# Editing a Helical Minibinder Against Papillomavirus E6

The starting design is a 70-residue minibinder that lays two helices against protein E6 of human papillomavirus 13. All structures and effects on binding described here come from computational prediction, and none was measured in a laboratory.

Target sequence: MESANASTPAKTIDQLCKECNLSMHSLQILCVFCRKTLSTAEVYAFQYKSLYIVWRGQFPFAACACCLEIQGKINQFRHFDFAGFAVTVEEDTKQSILDVLIRCYLCHKPLCEVEKLRHILQKARFIKLNSSWKGRCFHCWSSCMENILP

Starting binder sequence: SIFSYESLLELLRDIERNLARIKRERERIKERDPDEAEFIEGVIQDIEPFLKALRKRIRREKRERKRRGR

In silico complex, binder last:
Amino acid sequence: MESANASTPAKTIDQLCKECNLSMHSLQILCVFCRKTLSTAEVYAFQYKSLYIVWRGQFPFAACACCLEIQGKINQFRHFDFAGFAVTVEEDTKQSILDVLIRCYLCHKPLCEVEKLRHILQKARFIKLNSSWKGRCFHCWSSCMENILP
Amino acid sequence: SIFSYESLLELLRDIERNLARIKRERERIKERDPDEAEFIEGVIQDIEPFLKALRKRIRREKRERKRRGR
């Protein structure tokens, strides 16, 4: 009945849906920051971005798009260390740029190979926030987020 | 709820500390690497309006907290 996974809480939306016999379309989950229910599109986006559920007691939380953007800007302002081009990232991490996990600092999506190459070709800097390198995805390339404190 | 008074104060202190460090870095490299200094100036210009808004929110939250404490 309950096989090998009963003692480990789900880490992703996909796992949560499987354990609860729900589709992602029907899942009702709250944002950990603002406590509003995520829209279906936000649920799919959270899964697509490979973000992890936050558990508080027995209650799972995700994050809505607005709060993710607010937290991205807060993280930038709070933890900006320095910036660098791809060669600096490779020297700092001892990895090829293609192997380093780099997320967009605004929407948190992992950058694909082409998004990383765009930084190189357009001479855009990556930024180091705390201990992680970040960049911008195609969607957020020219985005400016304003009035993020309600 | 995600912006409690205490968490806003902690955020303000962290950002002010980091902004001071970033400004010192810009000055340190300004002559040696002006392109990097220009990039850092952009970061400073992004932080300062947010910091102004954060201070306003903290003042508002402080007043609301006093009313609830009575």
């Amino acid at each position: 009945m309950e096989s090998a996974n009963a003692s480990t809480p789900a880490k992703t939306i996909d796992q949560l849906c499987k354990e609860c016999n729900l589709s992602m379309h029907s899942l009702q989950i709250l944002c950990v920051f603002c406590r509003k229910t995520l829209s279906t599109a936000e649920v799919y986006a959270f899964q697509y971005k490979s973000l992890y559920i936050v558990w508080r007691g027995q209650f799972p939380f995700a994050a809505c798009a607005c709060c993710l953007e607010i937290q991205g800007k807060i993280n930038q302002f709070r933890h900006f260390d320095f910036a660098g081009f791809a060669v600096t990232v490779e020297e700092d991490t001892k990895q090829s740029i293609l192997d380093v996990l780099i997320r967009c600092y605004l929407c948190h999506k992992p950058l694909c190979e082409v998004e990383k190459l765009r930084h190189i070709l357009q001479k855009a800097r990556f930024i180091k926030l705390n201990s992680s390198w970040k960049g911008r995805c195609f969607h957020c390339w020219s985005s400016c987020m304003e009035n993020i404190l309600p | 709820s995600i912006f409690s008074y205490e968490s806003l104060l902690e955020l303000l202190r962290d950002i002010e500390r980091n902004l001071a460090r970033i400004k010192r870095e810009r000055e340190r490299i300004k002559e040696r690497d002006p392109d990097e200094a220009e990039f850092i100036e952009g970061v400073i210009q992004d932080i300062e309006p947010f910091l102004k808004a954060l201070r306003k929110r903290i003042r508002r939250e402080k007043r609301e907290r006093k009313r609830r404490g009575r």

The site centres on target Phe77, Arg78 and Phe80. On the binder's first helix, Leu11, Ile15 and Ile22 supply nonpolar packing, Asp14 pairs with target Arg78, and Asn18 and Arg21 hydrogen-bond to the target backbone. On its second helix, Phe39 and Val43 meet target Phe80, while Asp46, Ile47 and Phe50 gather around target Phe77. Edits are always to the binder, and target residues are identified as such.

## Design 1

Changing Ile2 to His and Ile40 to Leu is predicted to be advantageous. In the opening loop, His2 only grazes target Phe33, where isoleucine rested. Leu40 reaches target Phe80, whereas Ile40 had no lasting contact. Better coverage of that ring may explain the gain, although the two edits are not separated. Both are carried forward.

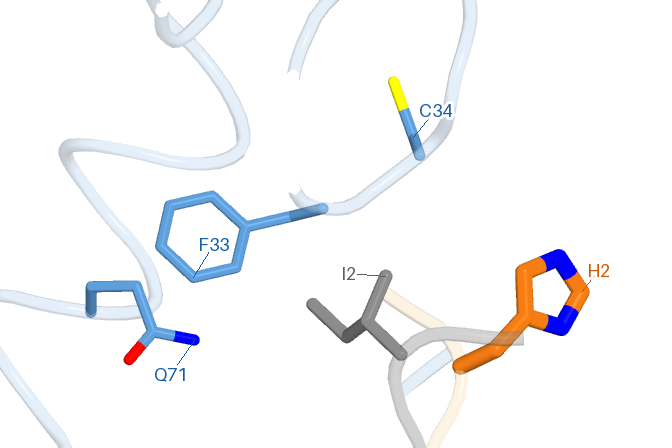
Ile2 to His near target Phe33 and Cys34, with the old side chain gray, the new one orange and target residues blue. Throughout, dashed lines are the polar contacts of just the one model drawn; some don't hold up in repeat predictions, and the text doesn't count them.

## Design 2

With Arg21 to Lys, Asp46 to Glu and Arg70 to Gln, predicted binding is about the same. Lys21 keeps the hydrogen bond to the backbone of target Phe80 but trades the one to target Asp81 for a salt bridge. Glu46 exchanges packing against target Phe77 for a hydrogen bond to target Gln76, and position 70 stays off the interface. Gains and losses may cancel, and design 1 remains the best design so far.

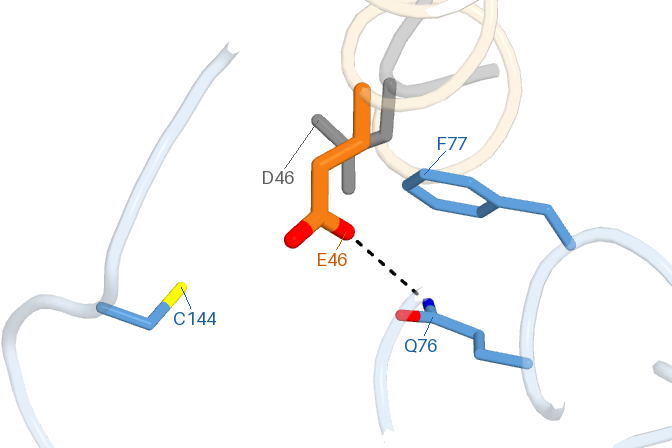
Asp46 to Glu beside target Gln76 and Phe77.

## Design 3

Ile15 to Ala makes predicted affinity fall sharply. Isoleucine lies against target Phe77 and Arg78, but alanine's methyl group scarcely reaches the ring. Binder Asn18 and Val43 also lose their contacts with target Phe80. A bulky nonpolar side chain here appears both to fill the centre of the site and to steady its surroundings. Ile15 stays.

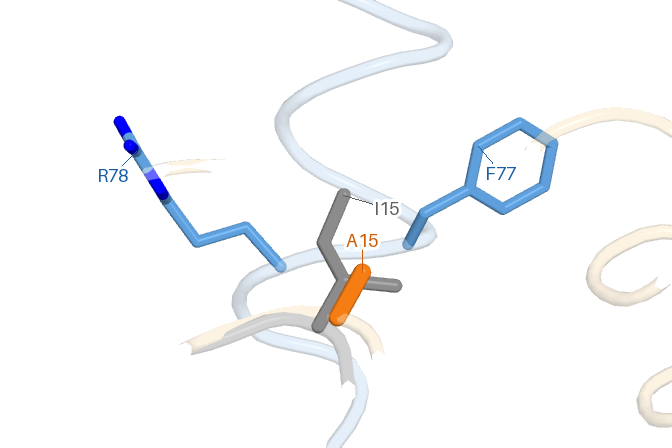
Ile15 to Ala facing target Phe77 and Arg78.

## Design 4

Together, Leu11 to Asp, Ala53 to Tyr and Arg57 to Tyr are predicted to be severely damaging. Asp11 still meets target Ile74 and Arg78, adding a salt bridge to the latter. Tyr53 gains contact with target Ile70 and Pro150, and Tyr57 brushes the same isoleucine. However, the binder shifts, and its Phe39 and Leu40 leave target Phe80. Either a charge in a nonpolar spot or the added rings could be responsible. None of the edits is kept.

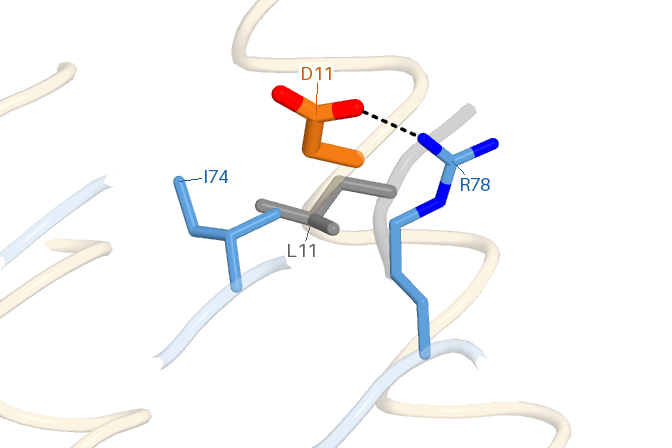
Leu11 to Asp beside target Ile74 and Arg78.

## Design 5

The modelled interaction gets much weaker with Leu11 to Gln, Ile15 to Trp and Phe39 to Trp. The original residues cover a stretch including target Ile74, Phe77, Arg78 and Phe80. The new binder cannot be placed reliably, so its contacts offer no explanation. Crowding by tryptophan and loss of nonpolar surface at position 11 are both possible. The set is dropped.

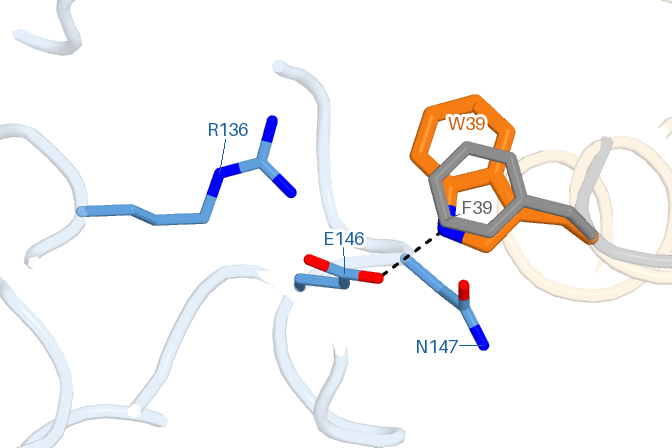
Phe39 to Trp, with the old binder laid onto the new pose near target Arg136, Glu146 and Asn147.

## Design 6

With Asp46 to Glu alone, predicted binding is stronger. Glutamate retains the packing against target Phe77 and adds a hydrogen bond to target Gln76. Its extra methylene probably lets it lie along the ring while carrying its charge out to polar neighbours. The comparison with design 2 suggests that the other edits there masked a benefit. Glu46 is carried forward, making this the best design so far.

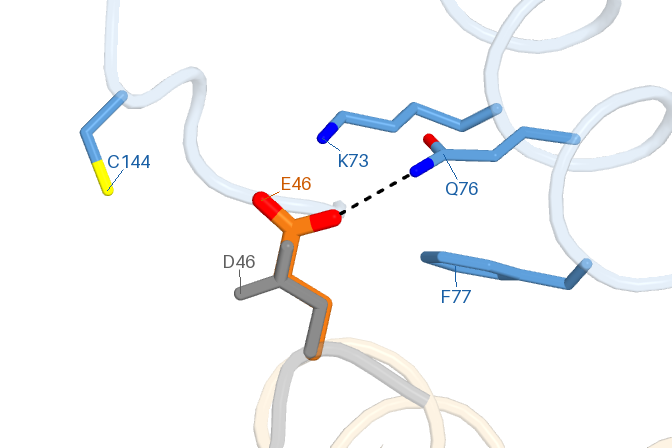
Asp46 to Glu among target Lys73, Gln76 and Phe77.

## Design 7

Ser1 to Asn with His2 to Gly is predicted to be tolerated, without gain. In the best design so far, His2 rests on target Phe33 and Cys34 and hydrogen-bonds to their backbone. Gly2 gives up nearly all of this, and Asn1 only skims the same residues. These loop contacts therefore seem to contribute little. Neither edit is adopted.

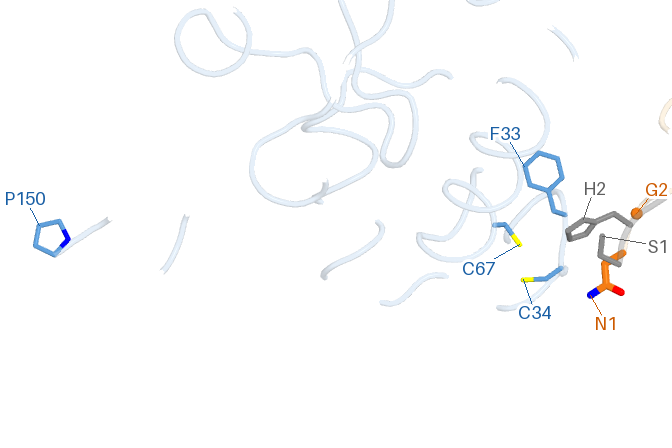
Ser1 to Asn and His2 to Gly near target Phe33 and Cys34.

## Design 8

After His2 to Gln and Glu46 to Ile, predicted affinity falls steeply. Gln2 preserves most of histidine's contacts. Ile46 still touches target Phe77, but cannot hydrogen-bond to target Gln76 and instead meets target Ile148 and Pro150. Binder Phe39 also turns from target Phe80 to the target's C-terminal tail. Because position 2 accepts even glycine, losing the acidic side chain at 46 is the likelier cause. Both edits are discarded.

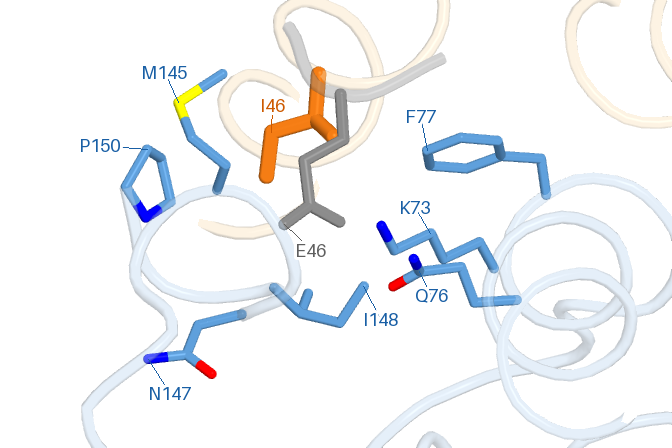
Glu46 to Ile with target Gln76, Phe77, Ile148 and Pro150.

## Design 9

Asp14 to Glu and Phe39 to Leu leave predicted binding far weaker. Beforehand, Asp14 forms a salt bridge with target Arg78, and Phe39 nestles among target Phe80, Ala83, Arg125 and Ile127. Afterwards, no dependable arrangement emerges. Leucine may underfill that pocket, or the longer acid may fit poorly, but this pair cannot distinguish the two. Design 6 stands.

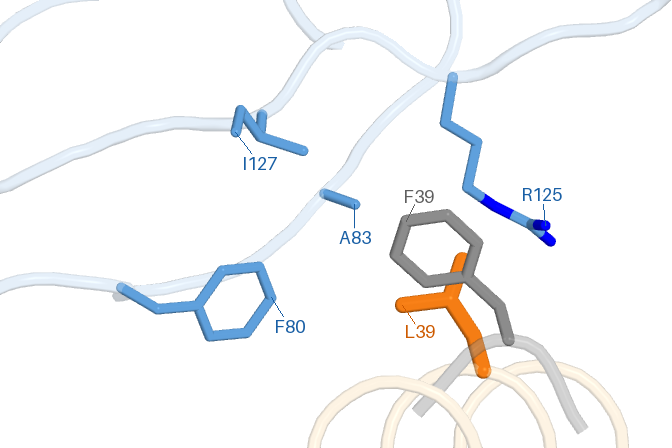
Phe39 to Leu with target Phe80, Ala83, Arg125 and Ile127.

## Design 10

Phe3 to Met leaves the modelled interaction essentially unchanged. Phenylalanine leans on target Ile74, whereas methionine finds no consistent partner, and binder Ser1 picks up contacts with target Phe33. The loop seems able to rearrange at little cost. The edit is not retained here.

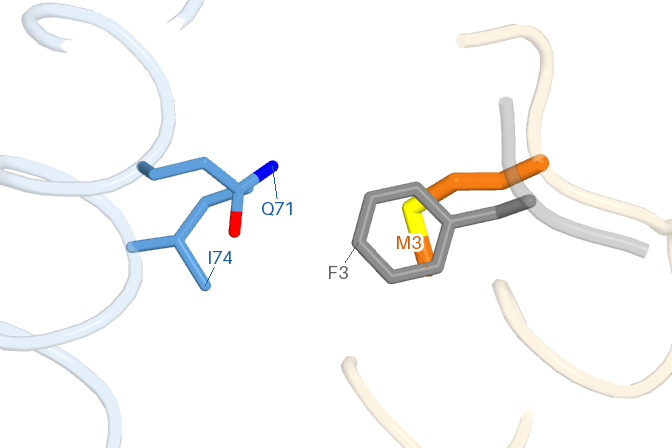
Phe3 to Met near target Gln71 and Ile74.

## Design 11

Predicted affinity holds steady with Glu25 to Gln and Arg57 to Gln. Gln25 just reaches target Asp81 and Phe82, and Gln57 loses a glancing touch on target Pro150, so both positions look peripheral. The hydrogen bond from binder Glu46 to target Gln76 also disappears, suggesting that glutamate's value does not rest on that bond alone. The best design so far is unchanged.

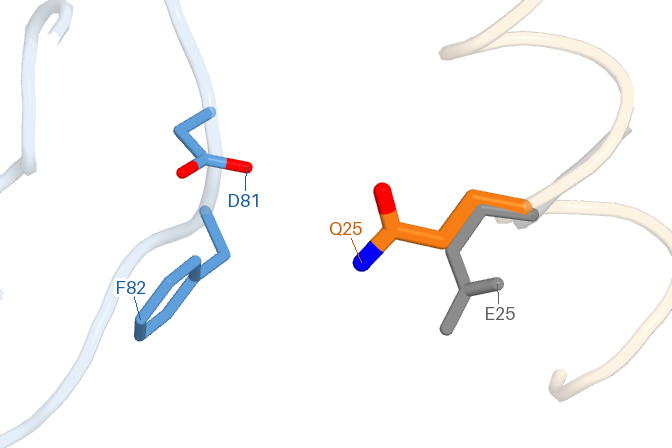
Glu25 to Gln beside target Asp81 and Phe82.

## Design 12

Phe39 to Tyr is predicted to be tolerated. The new ring keeps contact with target Phe80, Ala83 and Arg125, though no longer with target Ile127. The pocket appears to accept another aromatic side chain while gaining nothing overall from the hydroxyl group. Phe39 is retained.

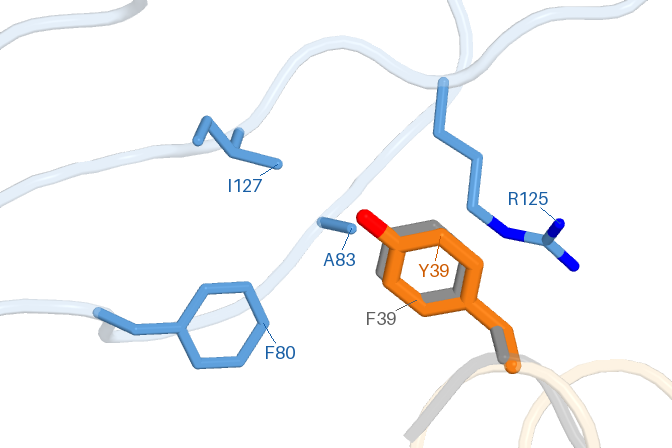
Phe39 to Tyr among target Phe80, Ala83, Arg125 and Ile127.

## Design 13

Combining His2 to Met with Phe50 to Leu is predicted to be highly damaging. Met2 touches target Phe33 without histidine's hydrogen bonds. Phe50 spans target Ile74, Phe77 and Leu149, but Leu50 reaches only target Phe77, and binder Leu11 and Phe39 lose target Ile74 and Phe80, respectively. Given the tolerance at position 2 in design 7, the missing ring is the more probable culprit. Neither edit is kept.

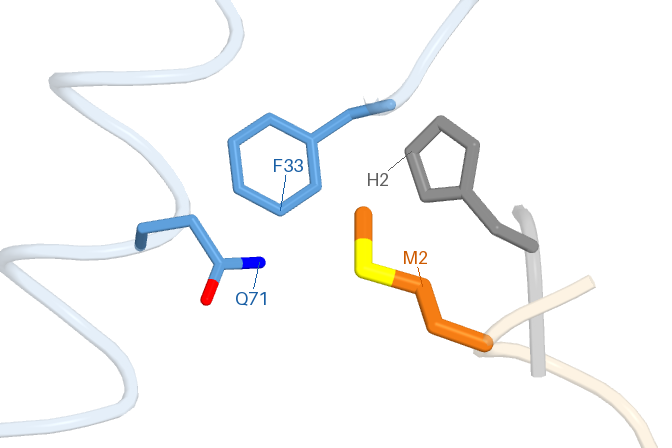
His2 to Met near target Phe33 and Gln71, with the old binder laid onto the new pose.

## Design 14

Glu36 to Leu and Arg70 to Gln make no clear difference to predicted binding. Leu36 replaces the salt bridge to target Arg125 with packing, while binder Asp35 takes over the charge pairing, which may compensate. Position 70 again has no stable partner. Design 6 is still the best design so far.

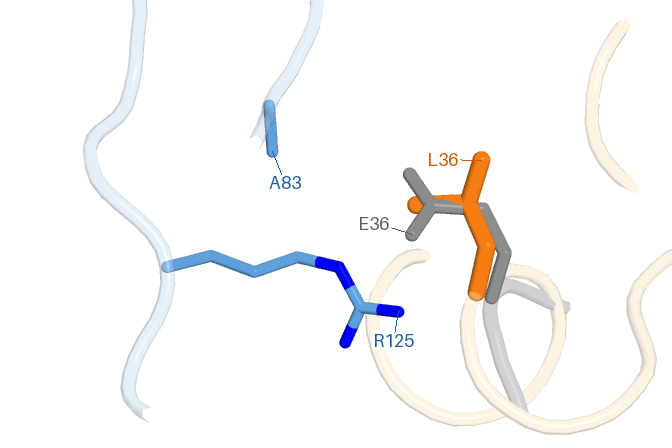
Glu36 to Leu beside target Ala83 and Arg125.

## Design 15

With Phe3 to Met, Ser7 to Glu and Val43 to Leu, predicted affinity rises. Val43 touches only target Phe80, whereas the longer leucine extends across target Gln76, Phe77 and Phe80. Met3 gives up target Ile74, position 7 makes no regular contact before or after, and binder Glu46 loses its bond to target Gln76. Since Met3 alone is neutral, fuller packing by Leu43 is the most plausible explanation, although Glu7 could contribute. All three edits are carried forward.

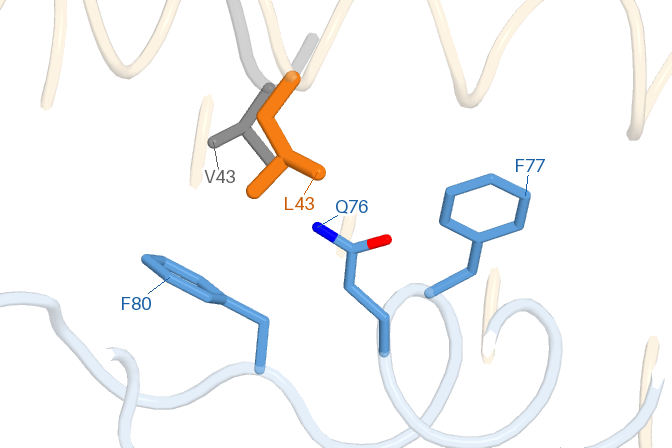
Val43 to Leu facing target Gln76, Phe77 and Phe80.

## Design 16

Phe39 to Trp with Arg57 to Leu is predicted to be tolerated, about level with design 15. Tryptophan meets target Phe80, Ala83, Arg125 and Ile127 just as phenylalanine does, and Leu57 stays at the fringe near target Pro150. This points to the edits at 11 and 15 as the likelier trouble in design 5, though the surrounding sequence differs. Neither edit is adopted.

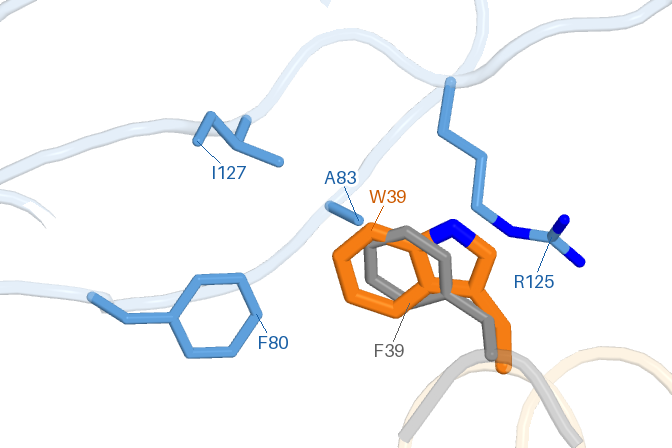
Phe39 to Trp among target Phe80, Ala83, Arg125 and Ile127.

## The resulting binder

Design 15 is the best overall, with predicted binding far stronger than at the start and a confidently modelled interface. It carries Ile2 to His, Phe3 to Met, Ser7 to Glu, Ile40 to Leu, Val43 to Leu and Asp46 to Glu. In this complex, Glu46 forms a salt bridge with target Lys73.

Final binder sequence: SHMSYEELLELLRDIERNLARIKRERERIKERDPDEAEFLEGLIQEIEPFLKALRKRIRREKRERKRRGR

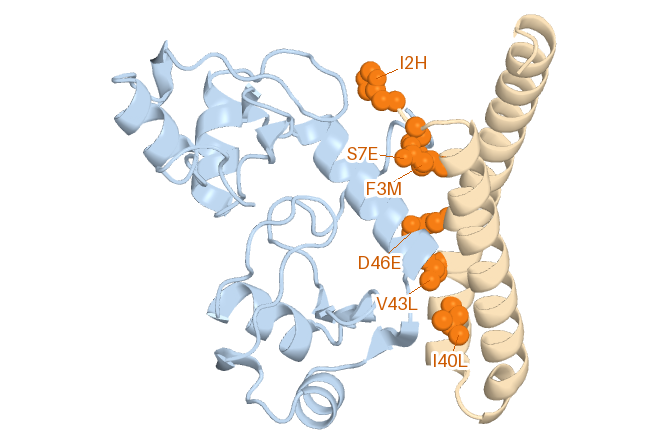
The whole final complex, with the target pale blue, the binder pale orange and side chains that differ from the start as orange spheres.

## What this target wants

The predictions favor close nonpolar coverage of target Phe77 and Phe80. On the binder, that means a bulky aliphatic residue at 15, leucines at 40 and 43, and aromatic rings at 39 and 50, supported by Leu11, Ile22 and Ile47. Position 39 accepts Phe, Tyr or Trp. The case for Ile15 rests on a single edit, while those for Leu11, Leu40, Leu43 and Phe50 are inferred from combinations.

Around this core, the favored designs place glutamate at 46, within reach of target Lys73 and Gln76. They keep Asp14 paired with target Arg78, and Asn18 and Arg21 bonded to the target backbone. The binder's opening loop and positions 25, 36 and 70 appear more permissive.

The predictions argue against shrinking Ile15 and, less directly, against leucine at 39 or 50, a polar residue at 11 or a nonpolar one at 46. They also disfavor new contacts with the target's tail that come at the expense of covering target Phe80.